Biochemist: The target is an ester cyclase from Natrialbaceae, possibly one domain of it: MDEDMTFSDPLTEVEGLDDYKDLMRGRLSALPDTDAEFHEIVAEDDVVVVHFTYRGTHEGEYKGIEPTGNKVEGTAVMIDRLKDGKIVERTEEFDTLSWFQQLGVNPAEI

The starting nanobody, numbered sequentially like the target, is: QVQLVETGGGLVQPGGSLRLSCTASGFTFSKYIMTWYRQAPGKQRELVAVILSGNGGANYTDSVRGRFTISRDNTKNMVYLQMNSLKPEDTAVYYCNVYPGDSWGQGTQVTVSS

This is the structural model for those sequences.
């Protein structure tokens, strides 16, 4: 990944690899058993798209939400732009309503 | 430590074929997406092909689609690139990697002489 990469999803935008690594560490702290099942991959020019299912158990604090012990599962699309074989931009899309409902959170209160 | 060793490059005439091999170690190979890249002189490294860890679904950049085939053998920790109908513009150093990957092997040179 490039040091100046950007990342975005429906909840978060990050600039720089160090901040992206911090975001990923926070997710793994909250859902330490996170796993992904890959379904499809498309590659054209400098763009890679991956469709996958994510799974995990909410065992740590996440965005102020105390661990619930709930299992979460959903689908996501990851879109990566490459330069010289390095990811310079990553975008993830997923259903935030389903995500918060599985965590037992009212999406209207966020 | 991730280690990647590419082999099978060489000099070939236009219309010829080569099969590249990649031996991968230092990670649980069967769980990862594997890729082939190439770098022509004076150009940036470009993606050529990708293959999923699970069902082995694959995809290719347009310039090689229909001519190149990526495959993997999870029992041997190997990924392959079968290159058919080679053209002078396919001349490059070819690299395999895990996706995403931070480390690069030395690559294998493919030269298509017109």
């Amino acid at each position: 990944m490039d040091e100046d990469m950007t990342f975005s999803d429906p909840l978060t935008e990050v600039e720089g690899l160090d901040d992206y690594k911090d975001l990923m560490r926070g997710r793994l702290s909250a859902l330490p058993d996170t796993d992904a099942e890959f379904h499809e991959i498309v590659a054209e020019d400098d763009v890679v798209v991956v469709h996958f299912t994510y799974r995990g158990t909410h065992e740590g604090e996440y965005k102020g939400i105390e661990p619930t012990g709930n299992k979460v599962e959903g689908t996501a699309v990851m879109i990566d732009r490459l330069k010289d074989g390095k990811i310079v931009e990553r975008t993830e899309e997923f259903d935030t309503l389903s995500w918060f409902q599985q965590l037992g959170v009212n999406p209207a209160e966020i | 430590q991730v280690q990647l060793v590419e082999t099978g490059g060489g000099l070939v005439q236009p219309g010829g074929s080569l099969r590249l091999s990649c031996t991968a170690s230092g990670f649980t190979f069967s769980k990862y997406i594997m890729t082939w890249y190439r770098q022509a002189p004076g150009k940036q490294r470009e993606l050529v092909a990708v293959i999923l860890s699970g069902n082995g679904g694959a995809n290719y950049t347009d310039s090689v689609r229909g001519r190149f085939t990526i495959s993997r053998d999870n029992t041997k920790n190997m990924v392959y690139l079968q290159m058919n109908s080679l053209k002078p513009e396919d001349t490059a150093v070819y690299y395999c990697n895990v996706y995403p990957g931070d480390s690069w092997g030395q690559g294998t040179q493919v030269t298509v002489s017109s």

Structural biologist: All structures and binding effects here are computed estimates, which only experiments could confirm.

Biochemist: What does N59->M do in the nanobody's CDR2?

Structural biologist: Predicted affinity decreases sharply. In the parent sequence, N59 hydrogen bonds to the backbone of target I41 and rests against target V42. Methionine has no comparable polar group, so it probably leaves that strand backbone without a partner. The variant has no reliable docked position, so its own contacts are unknown.

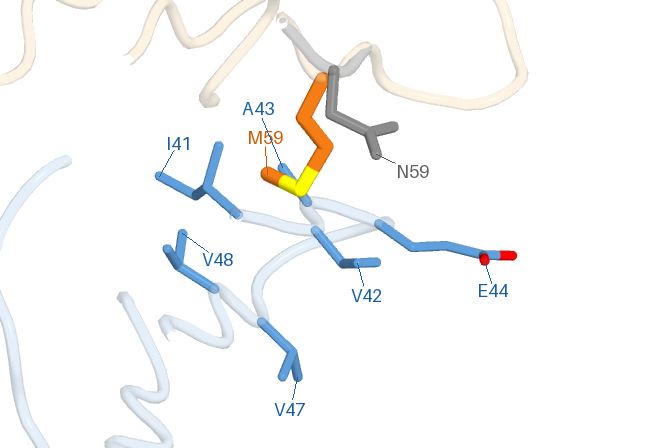
N59->M overlaid on the parent's pose near target I41, V42 and A43, with the old side chain gray, the new one orange and target residues blue. Here and below, any dashes link polar atoms that lie close in one sampled model; only those that persist from model to model count as bonds in the text.

Biochemist: And Y99->K, in CDR3?

Structural biologist: The calculation strongly disfavors it and cannot place the nanobody with confidence. Y99 lies against target V48, D80 and L82, and hydrogen bonds to D80. Lysine could in principle pair with that aspartate, but a flexible, charged chain is probably a poor substitute for a ring beside the hydrophobic valine and leucine.

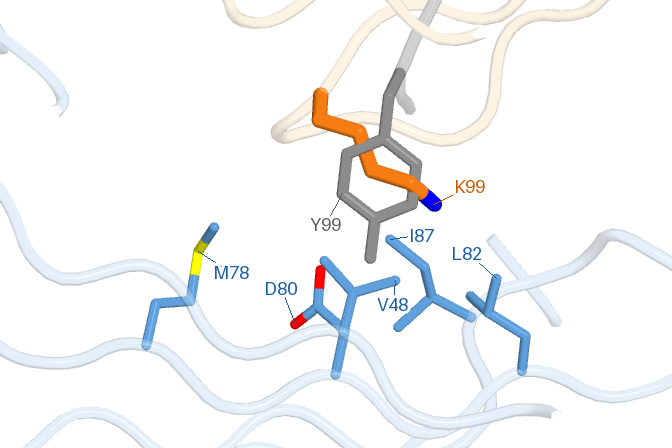
Y99->K with target V48, M78, D80, L82 and I87.

Biochemist: What about K31->Y in CDR1?

Structural biologist: Predicted affinity is much lower, and the modelled binding arrangement is uncertain. K31 only grazes target F38, so its contacts don't explain such a large effect. Losing a positive charge near an acidic target might matter, but that is a guess.

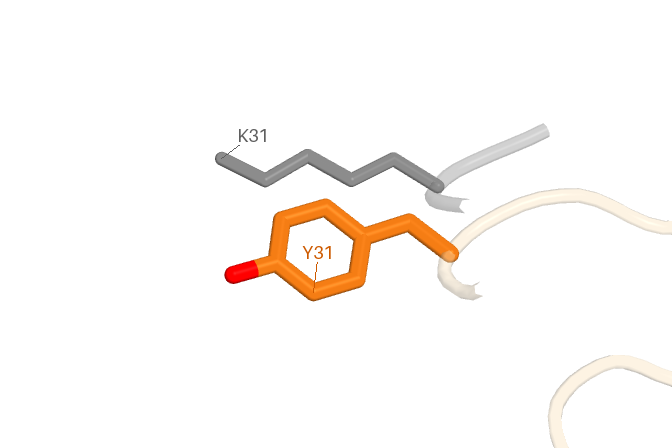
K31->Y, with no target residue close enough to be drawn.

Biochemist: How does L52->F fare in CDR2?

Structural biologist: It brings a large drop in predicted affinity. L52 sits against target F38, E40 and I41. Phenylalanine keeps the hydrophobic character, but its broad, rigid ring may be too big for the space. With no trustworthy pose for the variant, crowding remains an inference.

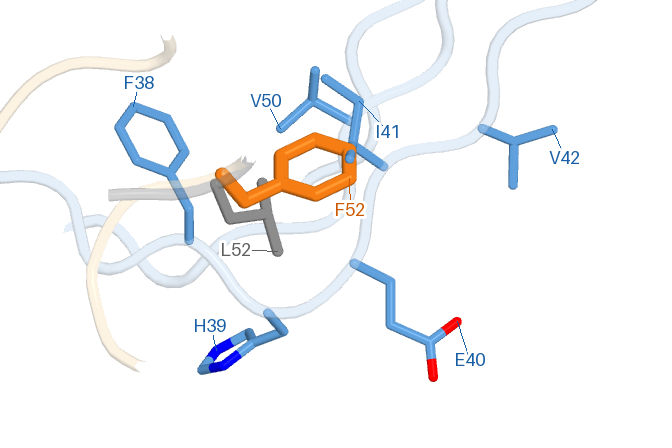
L52->F overlaid on the parent's pose, with target residues including F38, E40 and I41.

Biochemist: And L52->I at the same position?

Structural biologist: Predicted affinity increases, and this variant becomes the parent sequence. I52 keeps leucine's contacts with target F38 and I41, while the one with E40 drops away. Isoleucine is the same size but branches nearer the backbone, which may suit both the local conformation and these hydrophobic neighbors. The gain seems to come from fit, since no new partner appears.

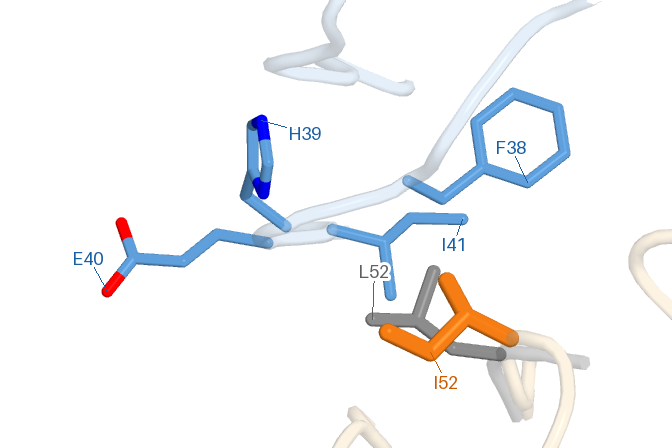
L52->I with target F38, H39, E40 and I41.

Biochemist: What happens with I33->M in CDR1?

Structural biologist: Predicted affinity is lower. M33 meets the same target residues as I33, namely F38, I41 and V50. However, the nanobody's framework loses contacts: Q44 with target K83, R45 with target D84, and L47 with target L82. The longer, more flexible methionine may seat the nanobody a little differently.

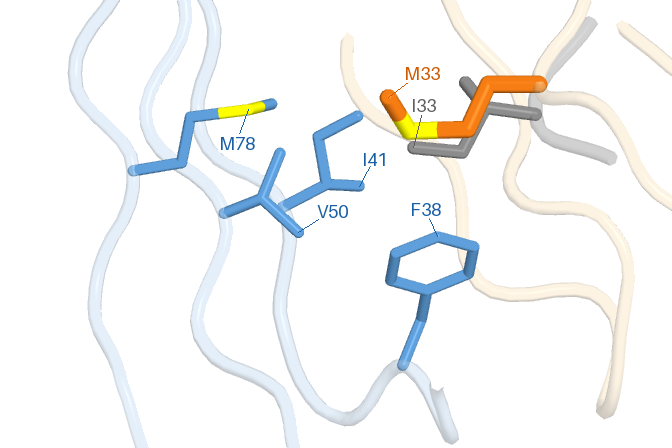
I33->M with target F38, I41, V50 and M78.

Biochemist: What about V50->M in the nanobody's CDR2?

Structural biologist: Predicted affinity is essentially unchanged, so the parent sequence keeps valine. That valine touches target I41 and A43, whereas methionine touches I41 and V48. Nanobody N59 gains packing against target I41 and a hydrogen bond to the backbone of A43, while nanobody Q44 loses target K83. These changes appear to cancel, suggesting some room for a longer hydrophobic chain here.

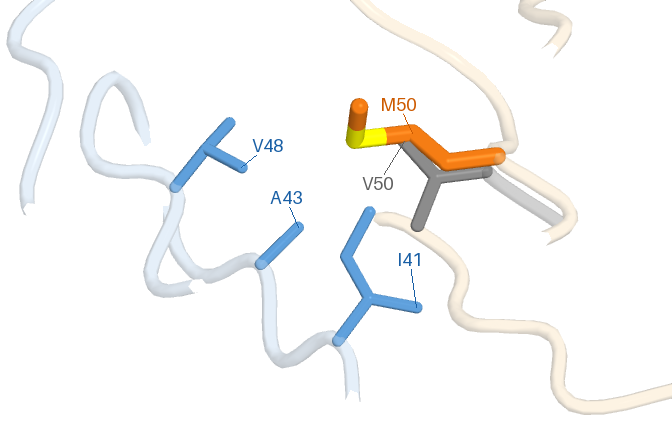
V50->M with target I41, A43 and V48.

Biochemist: Back in CDR1, what does I33->F do?

Structural biologist: This edit is heavily disfavored by the calculation, with no dependable model of the complex. I33 nestles against target F38, I41 and V50, where an aromatic ring may not fit. Together with the methionine result, this suggests that the patch needs a compact shape as well as hydrophobicity.

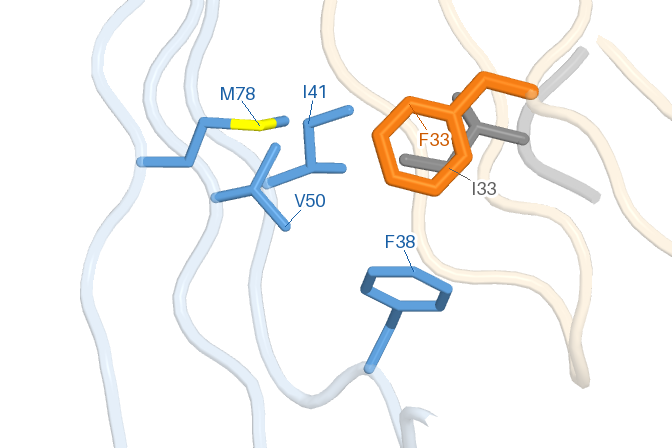
I33->F with target F38, I41, V50 and M78.

Biochemist: And G101->P in CDR3?

Structural biologist: Predicted affinity decreases. G101 has only a marginal contact with target M1, and proline swaps it for an equally faint one with target G85. Meanwhile nanobody Y37, Q44 and R45 lose their packing against target G85, K83 and D84, respectively. A second proline straight after P100 may restrict this short loop in a way that shifts the framework.

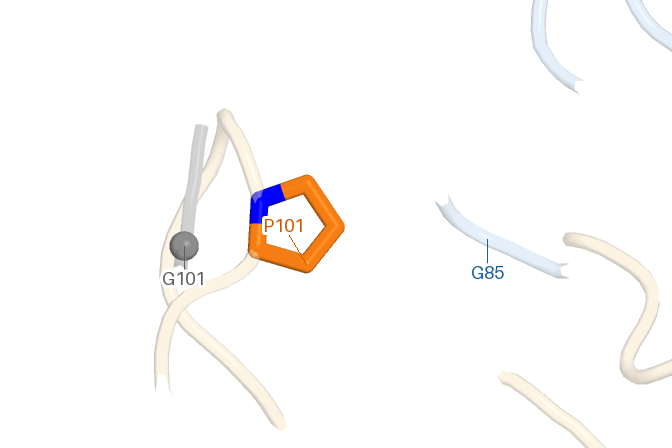
G101->P with target G85.

Biochemist: What does S53->P do in CDR2?

Structural biologist: The calculation favors it, and it joins I52 in the parent sequence. S53 makes no consistent contact with the target, whereas the proline ring lies against target F38. Proline often pairs well with aromatic rings, and it may also steady this loop. The gain comes even though nanobody Q44, R45 and L47 lose packing against target K83, D84 and L82. I33->M loses those too, so their loss alone doesn't decide an outcome.

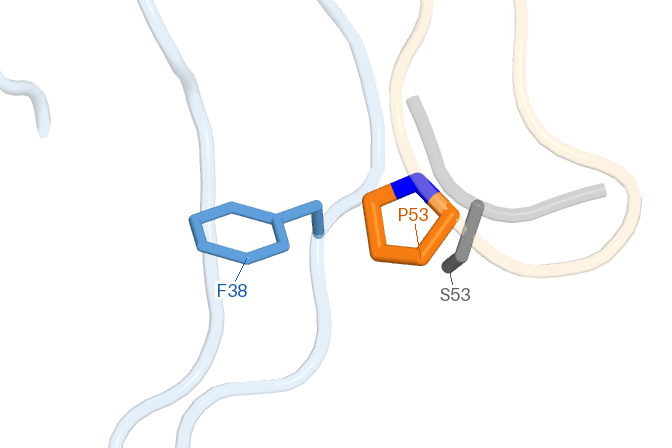
S53->P with target F38.

Biochemist: How about A58->Q, further along CDR2?

Structural biologist: Predicted affinity stays about the same, and the edit is not kept. A58 has no regular partner on the target, and glutamine merely brushes target I41. A salt bridge that the parent sequence makes between nanobody R65 and target E44 disappears, with little net effect. Position 58 probably lies at the rim of the interface.

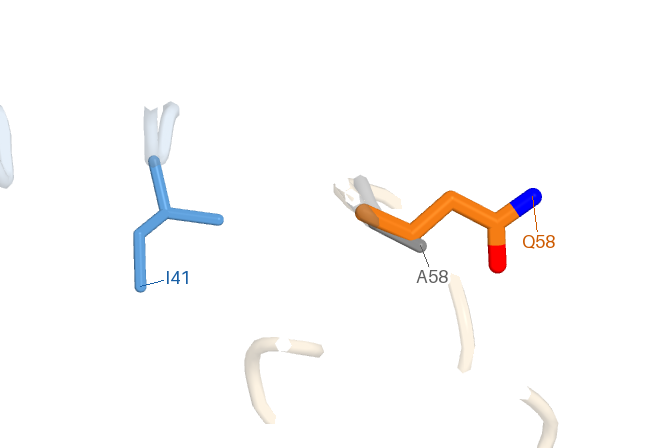
A58->Q with target I41.

Biochemist: And P53->Y?

Structural biologist: Predicted affinity is far lower. P53 rests on target F38, but tyrosine finds no lasting contact with the target, so the aromatic stacking one might imagine doesn't appear. The edit gives up that packing and presumably proline's restraint on the backbone too.

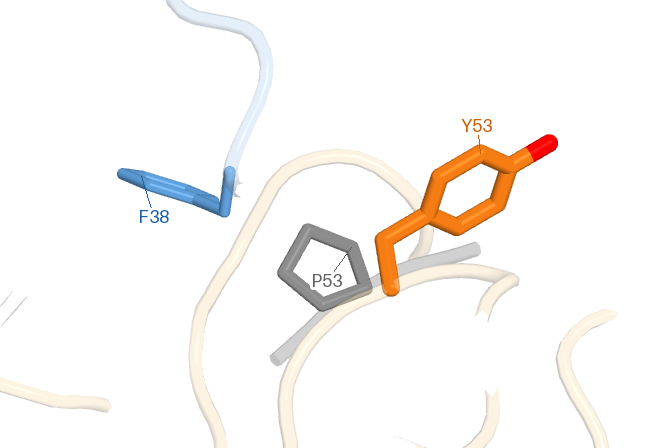
P53->Y with target F38.

Biochemist: What comes of I52->T?

Structural biologist: There is a decrease in predicted affinity. In the current parent sequence, I52 reaches target H39 as well as F38 and I41, while threonine keeps only F38 and I41. It shares isoleucine's branching but is smaller and carries a hydroxyl. Branching alone therefore seems insufficient without enough nonpolar surface to cover these residues.

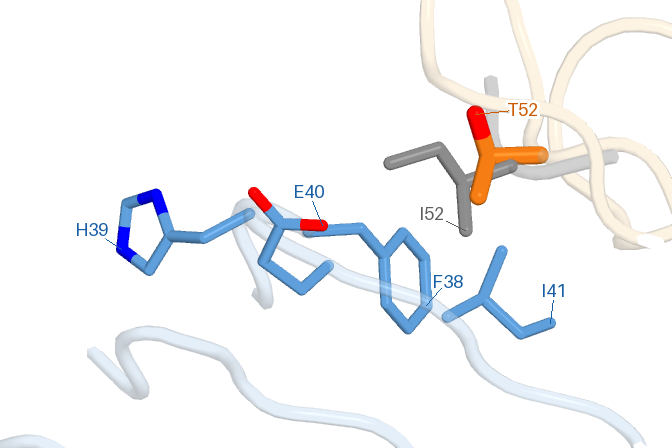
I52->T with target F38, H39, E40 and I41.

Biochemist: What about N59->S?

Structural biologist: Predicted affinity is higher, so the parent sequence now carries S59 along with I52 and P53. Asparagine hydrogen bonds to the backbone of target I41 and touches V42. Serine bonds to the backbone of target A43 instead and lies against both V42 and A43. Nanobody L47 also regains its contact with target L82. The shorter side chain may let the surfaces settle together while still satisfying the strand backbone, which methionine is poorly equipped to do.

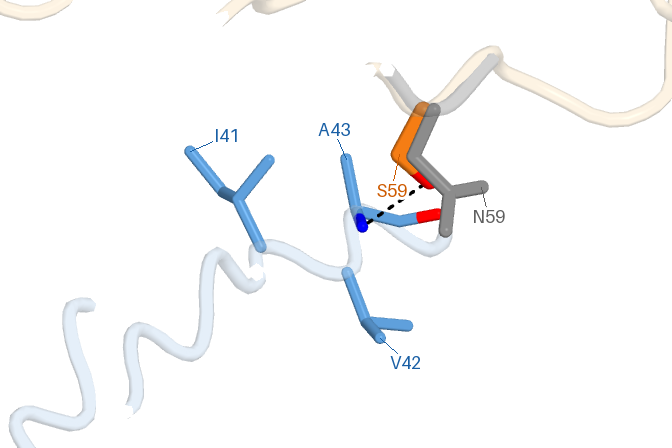
N59->S with target I41, V42 and A43.

Biochemist: And next door, A58->Y?

Structural biologist: The calculation is indifferent to it, and alanine stays. In this parent sequence A58 just skims target I41, and tyrosine does no more despite its size. As with glutamine, the extra atoms probably remain mostly in solvent.

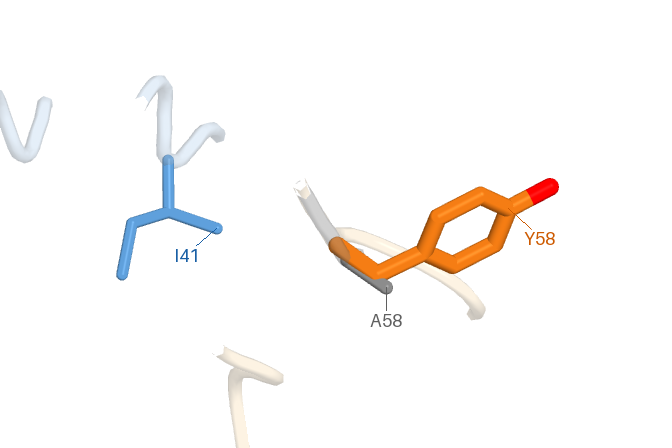
A58->Y with target I41.

Biochemist: What does P53->A do?

Structural biologist: Predicted affinity decreases, so proline is retained. Alanine still touches target F38, so the identity of the partner doesn't explain the difference. Proline's larger nonpolar surface or its constrained backbone may be responsible, and either would fit its advantage over serine as well.

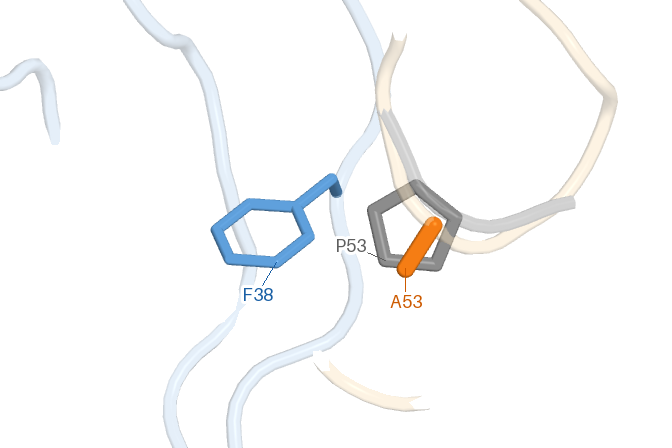
P53->A with target F38.

Biochemist: Which design comes out best overall?

Structural biologist: The one with L52->I + S53->P + N59->S, all in CDR2. Its predicted affinity is much higher than the starting nanobody's, and its interface is modelled with confidence. The sequence is: QVQLVETGGGLVQPGGSLRLSCTASGFTFSKYIMTWYRQAPGKQRELVAVIIPGNGGASYTDSVRGRFTISRDNTKNMVYLQMNSLKPEDTAVYYCNVYPGDSWGQGTQVTVSS

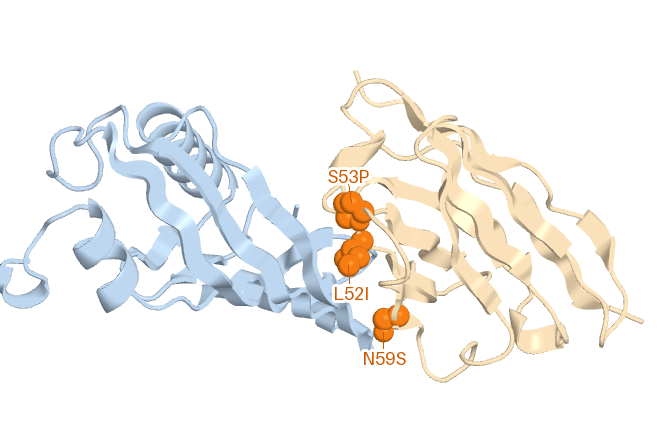
The whole final complex, with the target pale blue, the nanobody pale orange and the side chains that differ from the start as orange spheres.

Biochemist: So what does this target want from a binder?

Structural biologist: The predictions favor close-fitting nonpolar side chains over the patch formed by target F38, I41 and V50. Isoleucine does best among the residues tried at nanobody positions 33 and 52, and proline at 53, against F38. Nanobody position 50, beside target I41, accepts valine or methionine. At 59 they favor a small polar residue, serine, that can hydrogen bond to the target backbone at A43.

In CDR3 they favor keeping Y99, which in the final model lies against target V48, L82 and I87 and hydrogen bonds to D80, along with glycine at 101. Keeping K31 is also favored, and in that model it forms a salt bridge with target D35. Nanobody P100 and D102 engage target M1, and framework residues Y37, Q44, R45, L47 and W104 meet the target's L82 to G85 turn, though none of these is tested by an edit.

The calculation disfavors the aromatic replacements tried at nanobody positions 31, 33, 52 and 53, as well as methionine at 33 or 59, threonine at 52, alanine at 53, lysine at 99 and proline at 101. Extra bulk at 58 brings no predicted benefit. Overall, the predictions favor refining shape and backbone hydrogen bonding over making side chains bigger.